Substitutions in a minibinder against a clostridial C_GCAxxG_C_C family protein

The target is a C_GCAxxG_C_C family protein from Clostridia, or possibly one domain of it: MGYGSELSNCAEEFMKQGDNCCEAVVRAANKVWNLELAPEAIAVTSLFKEGMDSGCTCGALVGMVMISGILKNRYGHSLNDKLAADLTSRFRTKFGSTCCRVICKQRSLWEKISRQGCIALTAKTAGMLEEVWADVRNNADQNLRDHTHAQ

The starting design is a helical minibinder of 77 residues: SKLSREEMMRYFREIVVLYLEAEEAPDYSEELEYISAAEALFNQLMKEVGIDEEEMAEFEEEMKKLFDEIIEELENQ

In silico complex, binder last:
């Protein structure tokens, strides 16, 4: 069953192979967008499992922010220093919290023990990453400081 | 399936207890130990039952009923 996004589907596949949420988002972006990340850039994701083993902050959000930092450095972004806050706000609006423990409390026991909740959250976060950068590229092409684009 | 209903119920009760213990753990390190144990039991159960993805919906319905039963049992203690 697909999520309608190549990035989302790729992240789901990586989760099923054993990746943590952060690794899955980063590796999915690397593969689908052909980012050519060094192995050490992928290895950085290894400690962001289970909310850094502390229940917060969700590794999927961290992975989205990591990729956005790379893309911002390579291609620029109109939000610049406000980009991370925007990503965090989108994540919080979608899932209700940035803490995986809080998000997981709303799940049935079956969703918890089958791990389907974590897989779905990670795939949806990868889709959000795809949407965020599509919006930015469109605005960058049309000069994001122009008030007509803000409308 | 290779497991009787009684054997599956034994797995599920232990899994539920471990998740409830995780919720009461004094720190997150201990919580993760309980969660890991519960996930290991779930994986073993699924291996022994041998249910494919198409059969999971019916199994899930039985799991939800067992979850409610186990929670009610614990609340009556």
């Amino acid at each position: 069953m697909g999520y309608g996004s190549e990035l989302s589907n790729c992240a789901e596949e990586f989760m099923k192979q054993g990746d943590n949420c952060c690794e899955a988002v980063v590796r999915a972006a690397n593969k689908v967008w052909n980012l050519e990340l060094a192995p050490e850039a992928i290895a950085v994701t290894s400690l962001f499992k289970e909310g850094m083993d502390s229940g917060c902050t969700c590794g999927a959000l961290v992975g989205m922010v990591m990729i956005s930092g790379i893309l911002k450095n390579r291609y620029g972004h109109s939000l610049n220093d406000k980009l991370a806050a925007d990503l965090t706000s989108r994540f919080r609006t979608k899932f209700g919290s940035t803490c995986c423990r809080v998000i997981c409390k709303q799940r049935s026991l079956w969703e918890k023990i089958s791990r389907q909740g974590c897989i779905a959250l990670t795939a949806k976060t990868a889709g959000m990453l795809e949407e965020v950068w599509a919006d930015v590229r469109n605005n960058a092409d049309q000069n994001l400081r122009d008030h007509t684009h803000a409308q | 399936s290779k497991l009787s209903r009684e054997e599956m119920m034994r797995y599920f009760r232990e899994i539920v207890v471990l998740y409830l213990e995780a919720e009461e753990a004094p720190d997150y390190s201990e919580e993760l130990e309980y969660i890991s144990a519960a996930e290991a039991l779930f994986n073993q159960l699924m291996k022994e039952v041998g249910i494919d993805e198409e059969e999971m919906a019916e199994f899930e319905e039985e799991m939800k009923k067992l979850f409610d039963e186990i929670i009610e049992e614990l609340e009556n203690q």

The site centres on a helical stretch of the target bearing L109, W110, K112, I113 and S114, which the binder meets with I15, Y19 and E23 from helix 1, F42 from helix 2, and E60, M63 and F67 from helix 3. Nearby, binder Y28, E31 and L32 lie against target R101 and the loop residues E50, D53, S54 and G55.

Nothing here is measured: every structure and binding outcome is a computed prediction. Each mutant adds one binder substitution to the baseline, meaning the best design at that point.

1. Mutant F59Y has a predicted target affinity similar to the baseline's. F59, in helix 3, has no consistent contact with the target, so the added hydroxyl may have little to act on. The mutant's placement on the target is uncertain, and the starting design remains the baseline.

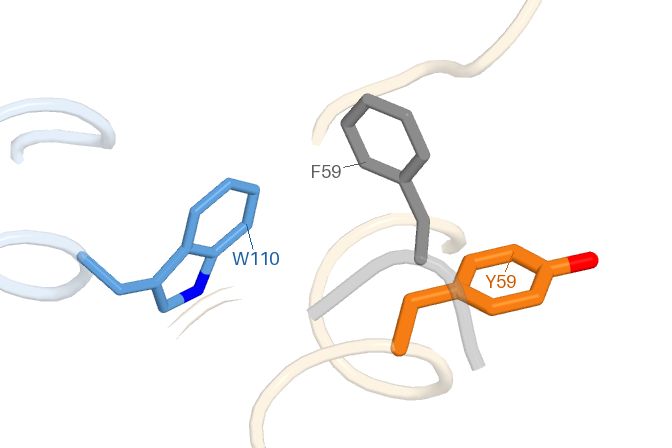
F59Y near target W110, with the mutant laid onto the earlier design's pose; in all close-ups the old side chain is gray, the new one orange and target residues blue. Each close-up shows one of several predicted models, with close polar atoms joined by dashes; a bond that most other predictions lack is treated as absent in the text.

2. Benchmarked against the baseline, the M63V mutant ranks equally for predicted binding. M63, in helix 3, rests against target W110. Valine is still hydrophobic but is shorter and branched near the backbone. No reliable pose shows whether it reaches the indole ring, so the tie is weak evidence that the position is tolerant. M63 stays.

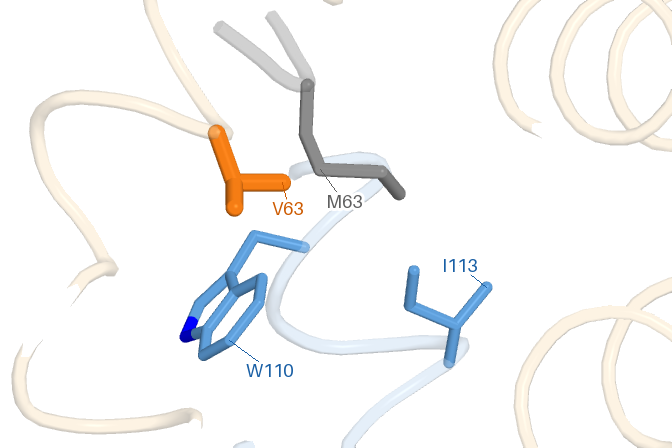
M63V with target W110 and I113.

3. Given E60N, the mutant is expected to equal the baseline in binding the target. E60, in helix 3, lies against target W110, whereas the shorter, neutral asparagine only grazes W110 and Q116. Elsewhere, binder F12 meets I113 and F42 meets R115, while binder Y28 loses D53 but hydrogen-bonds to the backbone of G55. These gains may offset the losses, and the substitution is not kept.

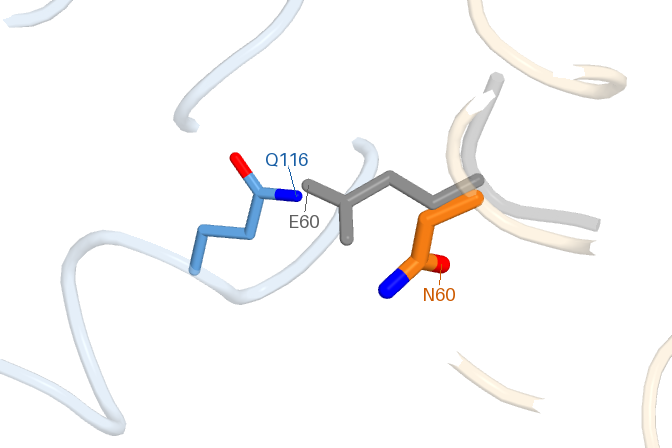
E60N beside target Q116, with the old binder laid onto the new pose.

4. For Y28A, predicted affinity is about level with the baseline. Y28, in helix 2, covers target D53, S54, G55 and R101, and alanine leaves only a faint contact with R101. The pose shifts: binder V16 reaches I113, L20 reaches L109, L32 trades E50 for S54, and F42 loses I113. The large ring appears dispensable, perhaps because the binder can settle differently without it. The baseline is unchanged.

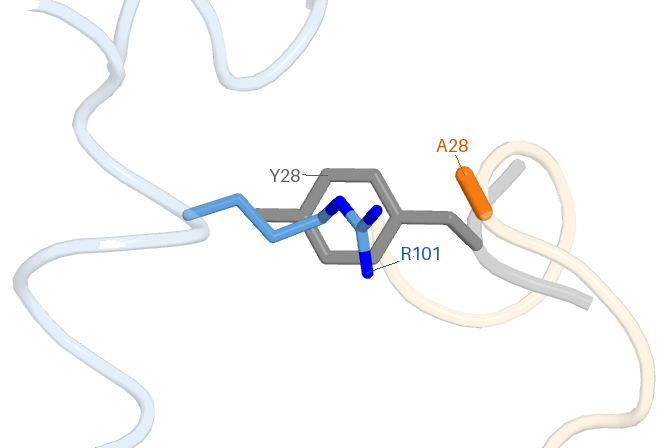
Y28A beside target R101, with the old binder laid onto the new pose.

5. Set against the baseline, G50F ranks about the same for modelled binding. This binder loop position makes no lasting target contact as either glycine or phenylalanine, so the new ring adds no interface of its own. Binder L20 gains L109 and Y28 gains a hydrogen bond to the G55 backbone, while Y28 loses D53, L32 loses E50 and F42 loses I113. The reshuffling brings no net benefit, and G50 is retained.

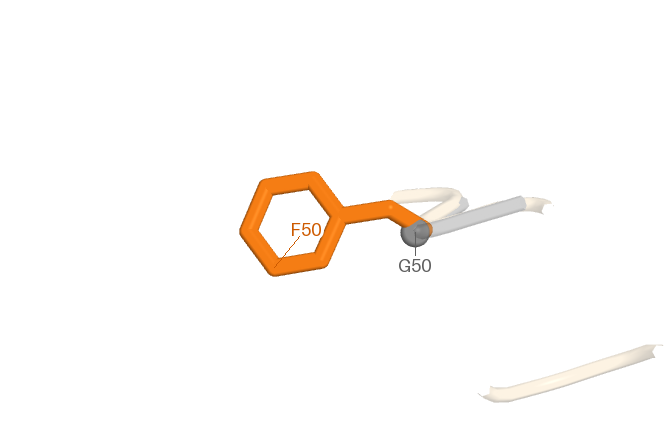
G50F, with the old binder laid onto the new pose and no target residue close enough to draw.

6. With Y19K, the mutant is expected to fall short of the baseline in binding. Y19, in helix 1, spreads across target L109, K112 and I113, where a broad ring suits the two aliphatic side chains and the hydrocarbon stem of the lysine. The substitution removes that surface and could put a positive charge beside K112. Either effect might explain the decline, though the mutant has no dependable pose to check. Y19 stays.

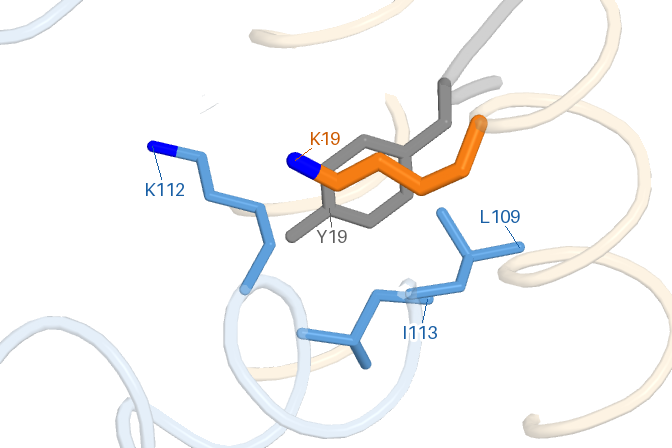
Y19K with target L109, K112 and I113.

7. Mutant Y28W is close to the baseline in predicted affinity. Tryptophan keeps the tyrosine's contact with target R101 but gives up those with D53, S54 and G55. Since alanine also ties at this helix 2 position, side-chain size seems to matter little here. The starting design is still the baseline.

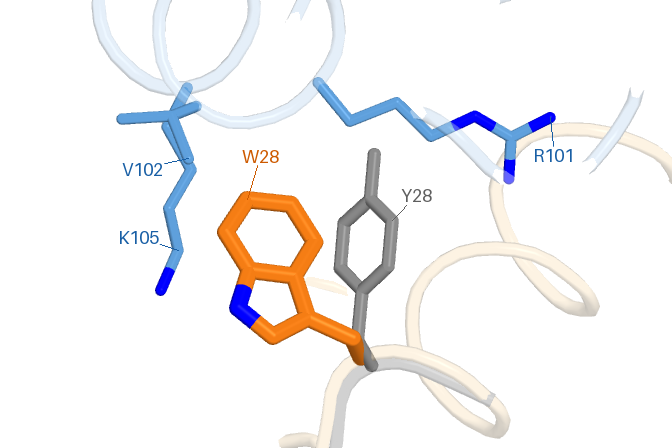
Y28W with target R101, V102 and K105, the old binder laid onto the new pose.

8. Compared with the baseline, the E39Q mutant ranks higher for predicted binding. E39, in helix 2, only brushes target R115. Glutamine is nearly the same size, but it hydrogen-bonds to the backbone of K112 and sits against I113. Its amide can donate a hydrogen bond to a backbone carbonyl, which a charged carboxylate cannot, and a neutral group is easier to bury beside isoleucine. That chemistry probably accounts for the gain, and E39Q is carried forward as the new baseline.

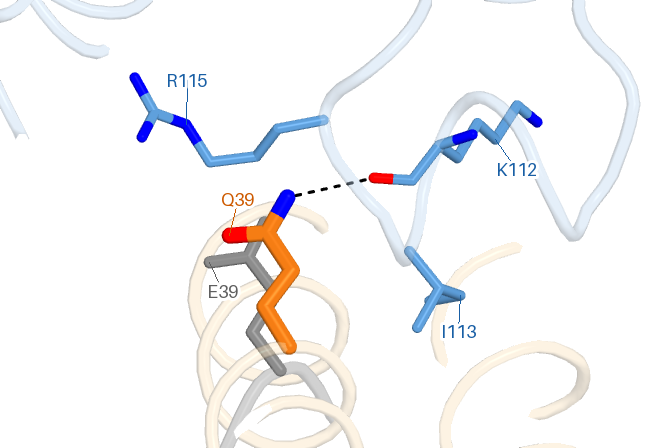
E39Q with target K112, I113 and R115.

9. Given A38N, the mutant is expected to fall far below the baseline in binding. A38, in helix 2, makes slight contact with target I113. Asparagine is larger, polar and less favorable in a helix, so it may crowd this hydrophobic spot or unsettle the helix that carries Q39. The mutant cannot be placed with confidence, leaving the cause open. A38 is retained.

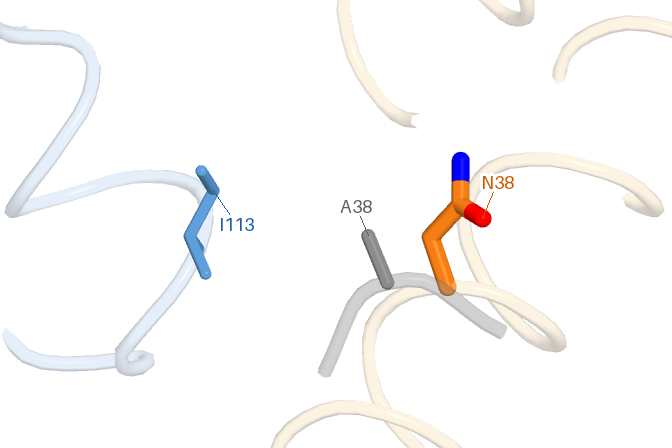
A38N beside target I113.

10. For F67M, computed affinity is similar to the baseline's. In this baseline F67, in helix 3, contacts both target L109 and W110, and methionine does the same. A flexible hydrophobic chain can apparently stand in for the aromatic ring, but it offers no advantage and is not adopted.

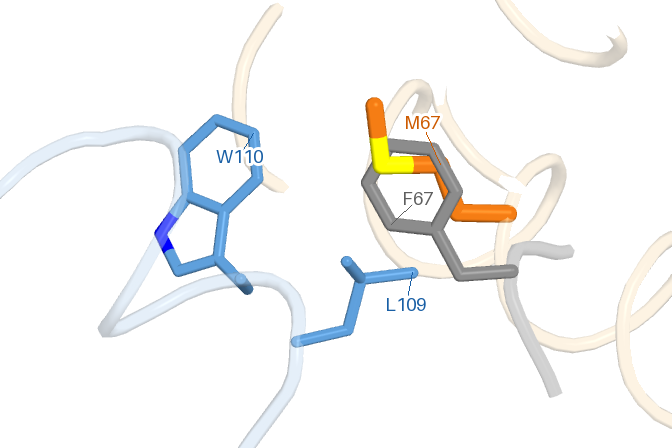
F67M with target L109 and W110.

11. Benchmarked against the baseline, K64F ranks lower for predicted binding. K64, in helix 3, lies along target W110. A lysine can lay its methylene groups against an indole while keeping its charge in solvent, and a rigid phenyl ring may not fit the same space. The mutant's pose is too uncertain to confirm this. K64 stays.

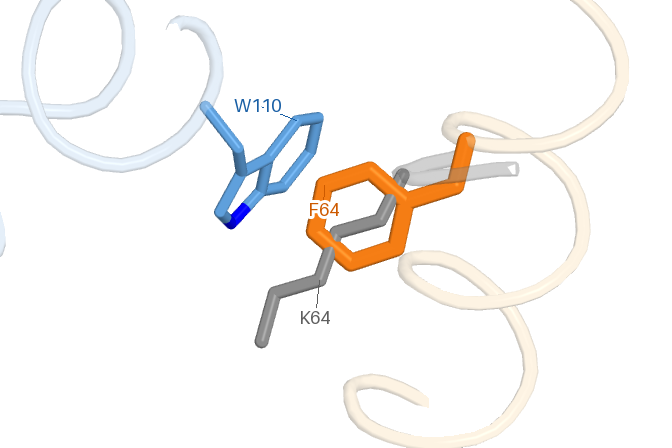
K64F beside target W110.

12. With E60D, the mutant is expected to bind less well than the baseline. Here E60 leans on target W110 and hydrogen-bonds to both W110 and Q116. Aspartate, one methylene shorter, still touches W110 and bonds to Q116 but loses the hydrogen bond to W110. New contacts of binder Y19 with I113, and of binder E53 with target K16, including a salt bridge, do not make up the difference. Reach may matter once the W110 bond is present; the equally short asparagine tied in the starting design, where E60 lacks that bond. E60 is kept.

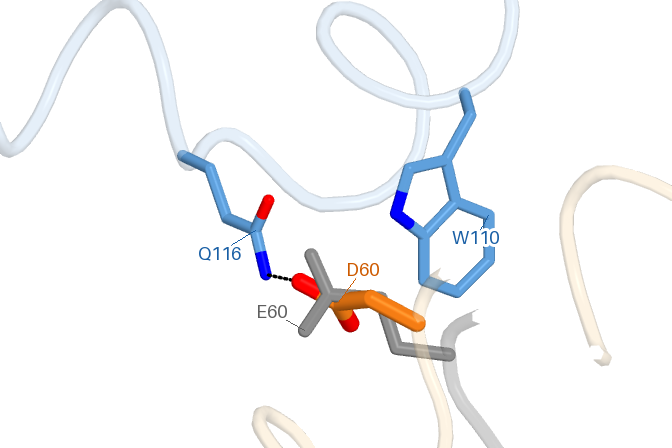
E60D with target W110 and Q116.

13. Mutant S36H has a far higher predicted affinity than the baseline. S36, in helix 2, has no stable contact with the target, whereas the longer histidine hydrogen-bonds to E50 in the target loop. An imidazole NH is a good donor for a carboxylate, and this added anchor plausibly drives the improvement. The salt bridge from binder E23 to K112, seen in the starting design, also returns and may contribute. The baseline now carries E39Q and S36H.

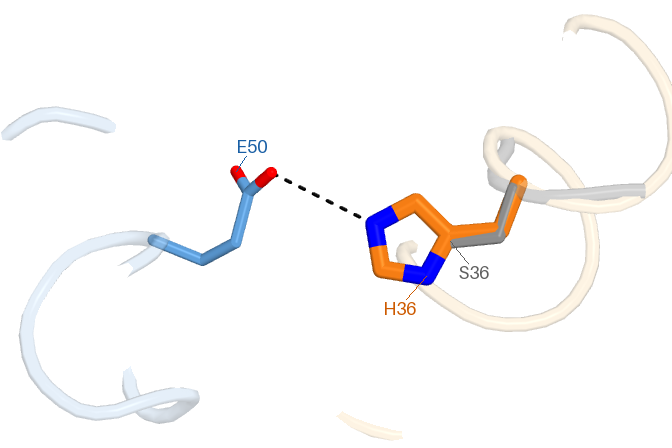
S36H beside target E50.

14. Against this baseline, the V16L mutant ranks far lower for modelled binding. Valine and leucine alike only skim target L109 from this helix 1 position. The losses come elsewhere: binder E23 no longer pairs with K112, F67 leaves W110, and I71 leaves L109. The larger side chain may disturb how helices 1 and 3 sit together against the target. V16 stays.

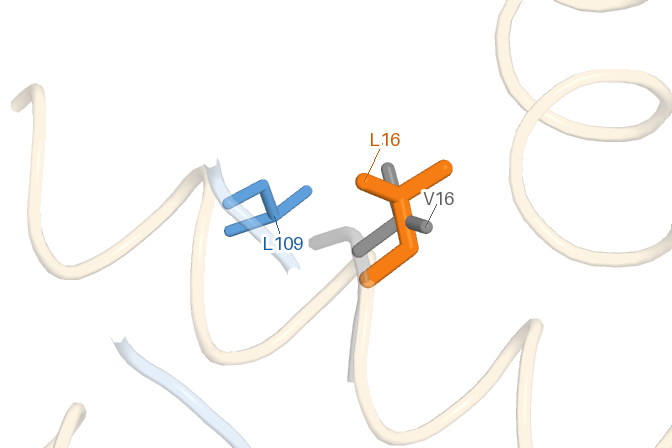
V16L beside target L109.

15. Given K64I, the mutant is expected to fall well short of the baseline in binding. Isoleucine touches target W110 just as lysine does, so the contacts do not explain the large drop. Both hydrophobic replacements at position 64 fare worse in the predictions, which suggests that lysine's charge or its long, flexible chain is useful. The substitution is dropped.

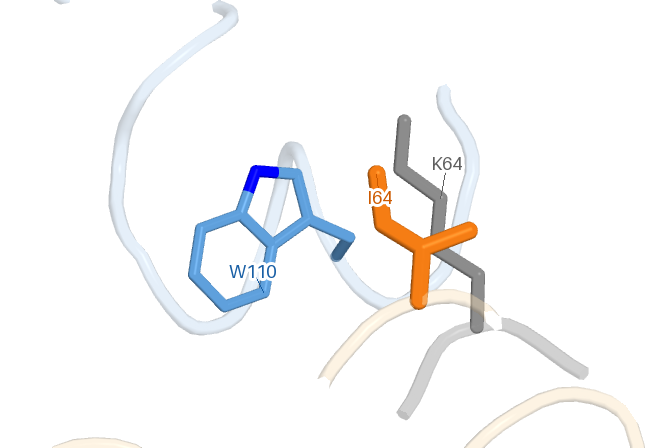
K64I beside target W110.

16. For F67E, predicted affinity is far below the baseline's. Glutamate keeps the phenylalanine's contact with target L109 but loses W110. Binder I71 also comes away from L109, although Y19 gains a hydrogen bond to K112. Since methionine is tolerated here, the likely problem is a charge placed against a hydrophobic patch, more than the loss of aromaticity. F67 is retained.

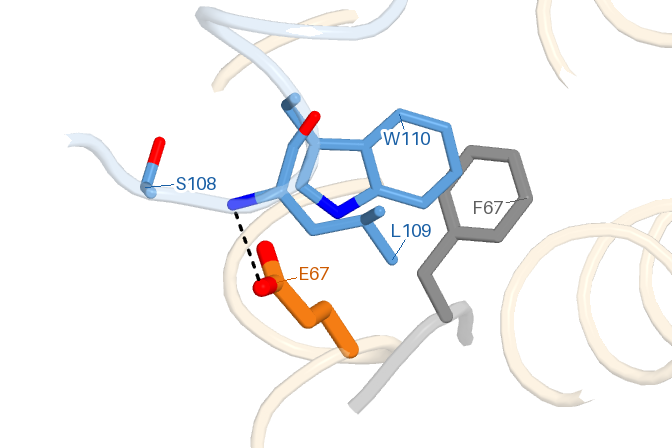
F67E with target S108, L109 and W110.

17. Measured against the baseline in the predictions, N43D ranks higher for binding. N43, in helix 2, makes no persistent target contact. Aspartate has much the same shape but a negative charge, and it forms a salt bridge with R115 in a target loop. Binder Q39, one helical turn away, now lies against R115 too. Charge pairing with this arginine is the likely source of the gain, and N43D joins E39Q and S36H in the baseline.

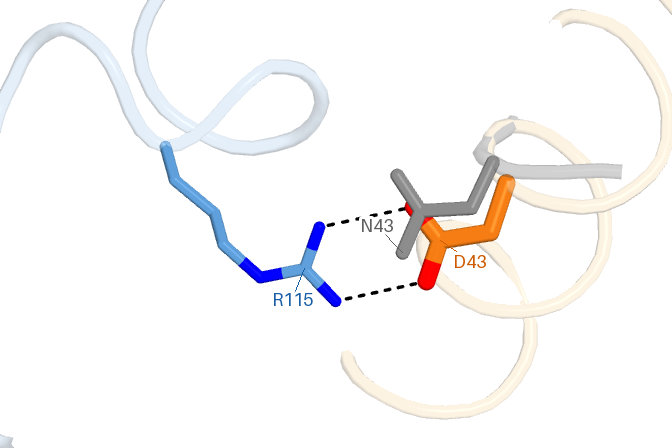
N43D beside target R115.

18. With M63I, the mutant is expected to trail the baseline in binding. Isoleucine preserves methionine's contact with target W110, but elsewhere on helix 3, E60 loses its hydrogen bond to Q116 and I71 loses L109. A change in shape may nudge the helix. Branching alone is not an established cause, because valine tied in the starting design, albeit with an uncertain pose. M63 stays.

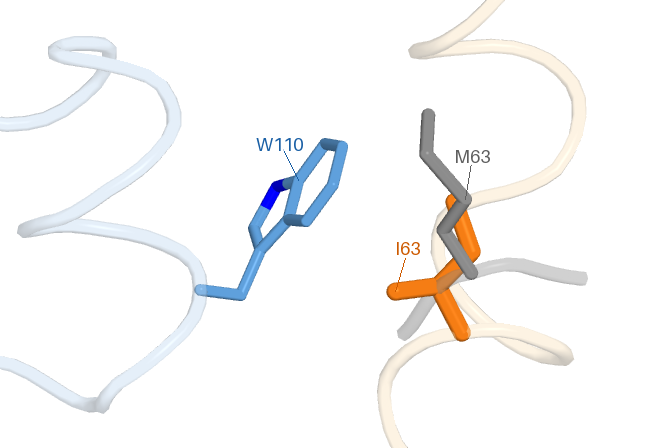
M63I beside target W110.

19. Mutant V17T has a much lower predicted affinity than the baseline. Neither side chain holds a target contact from this helix 1 position. Binder E31 gains a salt bridge with R101, while E23 loses its bridge with K112. Replacing a methyl with a hydroxyl may weaken the binder's own packing, but the contacts do not clearly account for so large a decline. V17 is kept.

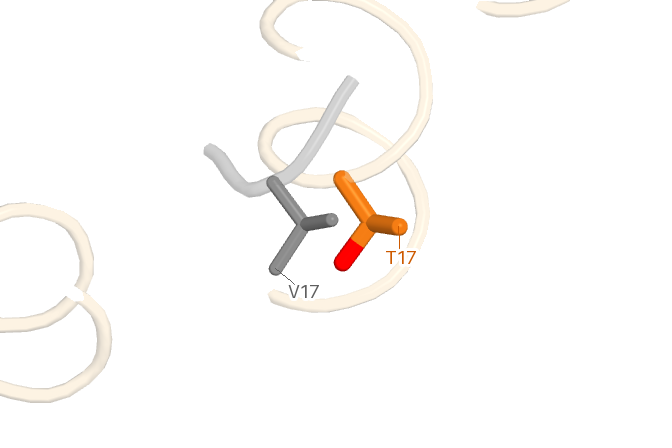
V17T, with no target residue close enough to draw.

The best design overall carries S36H, E39Q and N43D, all in helix 2. It is predicted to bind far better than the starting design, and its interface is modelled with confidence.

Final sequence: SKLSREEMMRYFREIVVLYLEAEEAPDYSEELEYIHAAQALFDQLMKEVGIDEEEMAEFEEEMKKLFDEIIEELENQ

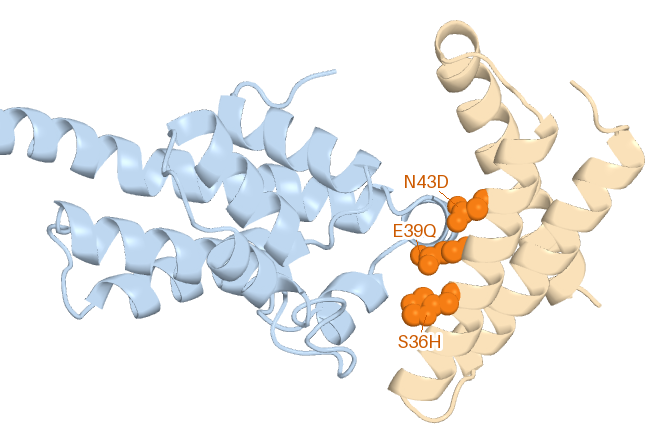
The whole final complex, with the target pale blue, the binder pale orange and the side chains that differ from the start as orange spheres.

The predictions favor hydrophobic cover over target L109, W110 and I113, supplied by binder I15, Y19, F42, M63, F67 and I71. Position 19 prefers tyrosine to lysine, position 67 accepts phenylalanine or methionine, and methionine is the safest choice at 63. Beside W110, the long charged chains of E60 and K64 are worth keeping.

Around that core, the predicted gains come from polar groups matched to specific target partners: histidine at 36 for E50, a neutral amide at 39 for the K112 backbone, and aspartate at 43 for R115. The salt bridge from binder E23 to K112 accompanies the best designs, though no mutant tests it directly. Position 28 is permissive, and the substitutions at 50 and 59 offer nothing.

The predictions argue against a charge at 19 or 67, hydrophobic replacements at 64, and aspartate at 60 or isoleucine at 63. They also favor leaving V16, V17 and A38 alone: these residues make little or no contact with the target, yet modest changes to each cause large losses in predicted binding.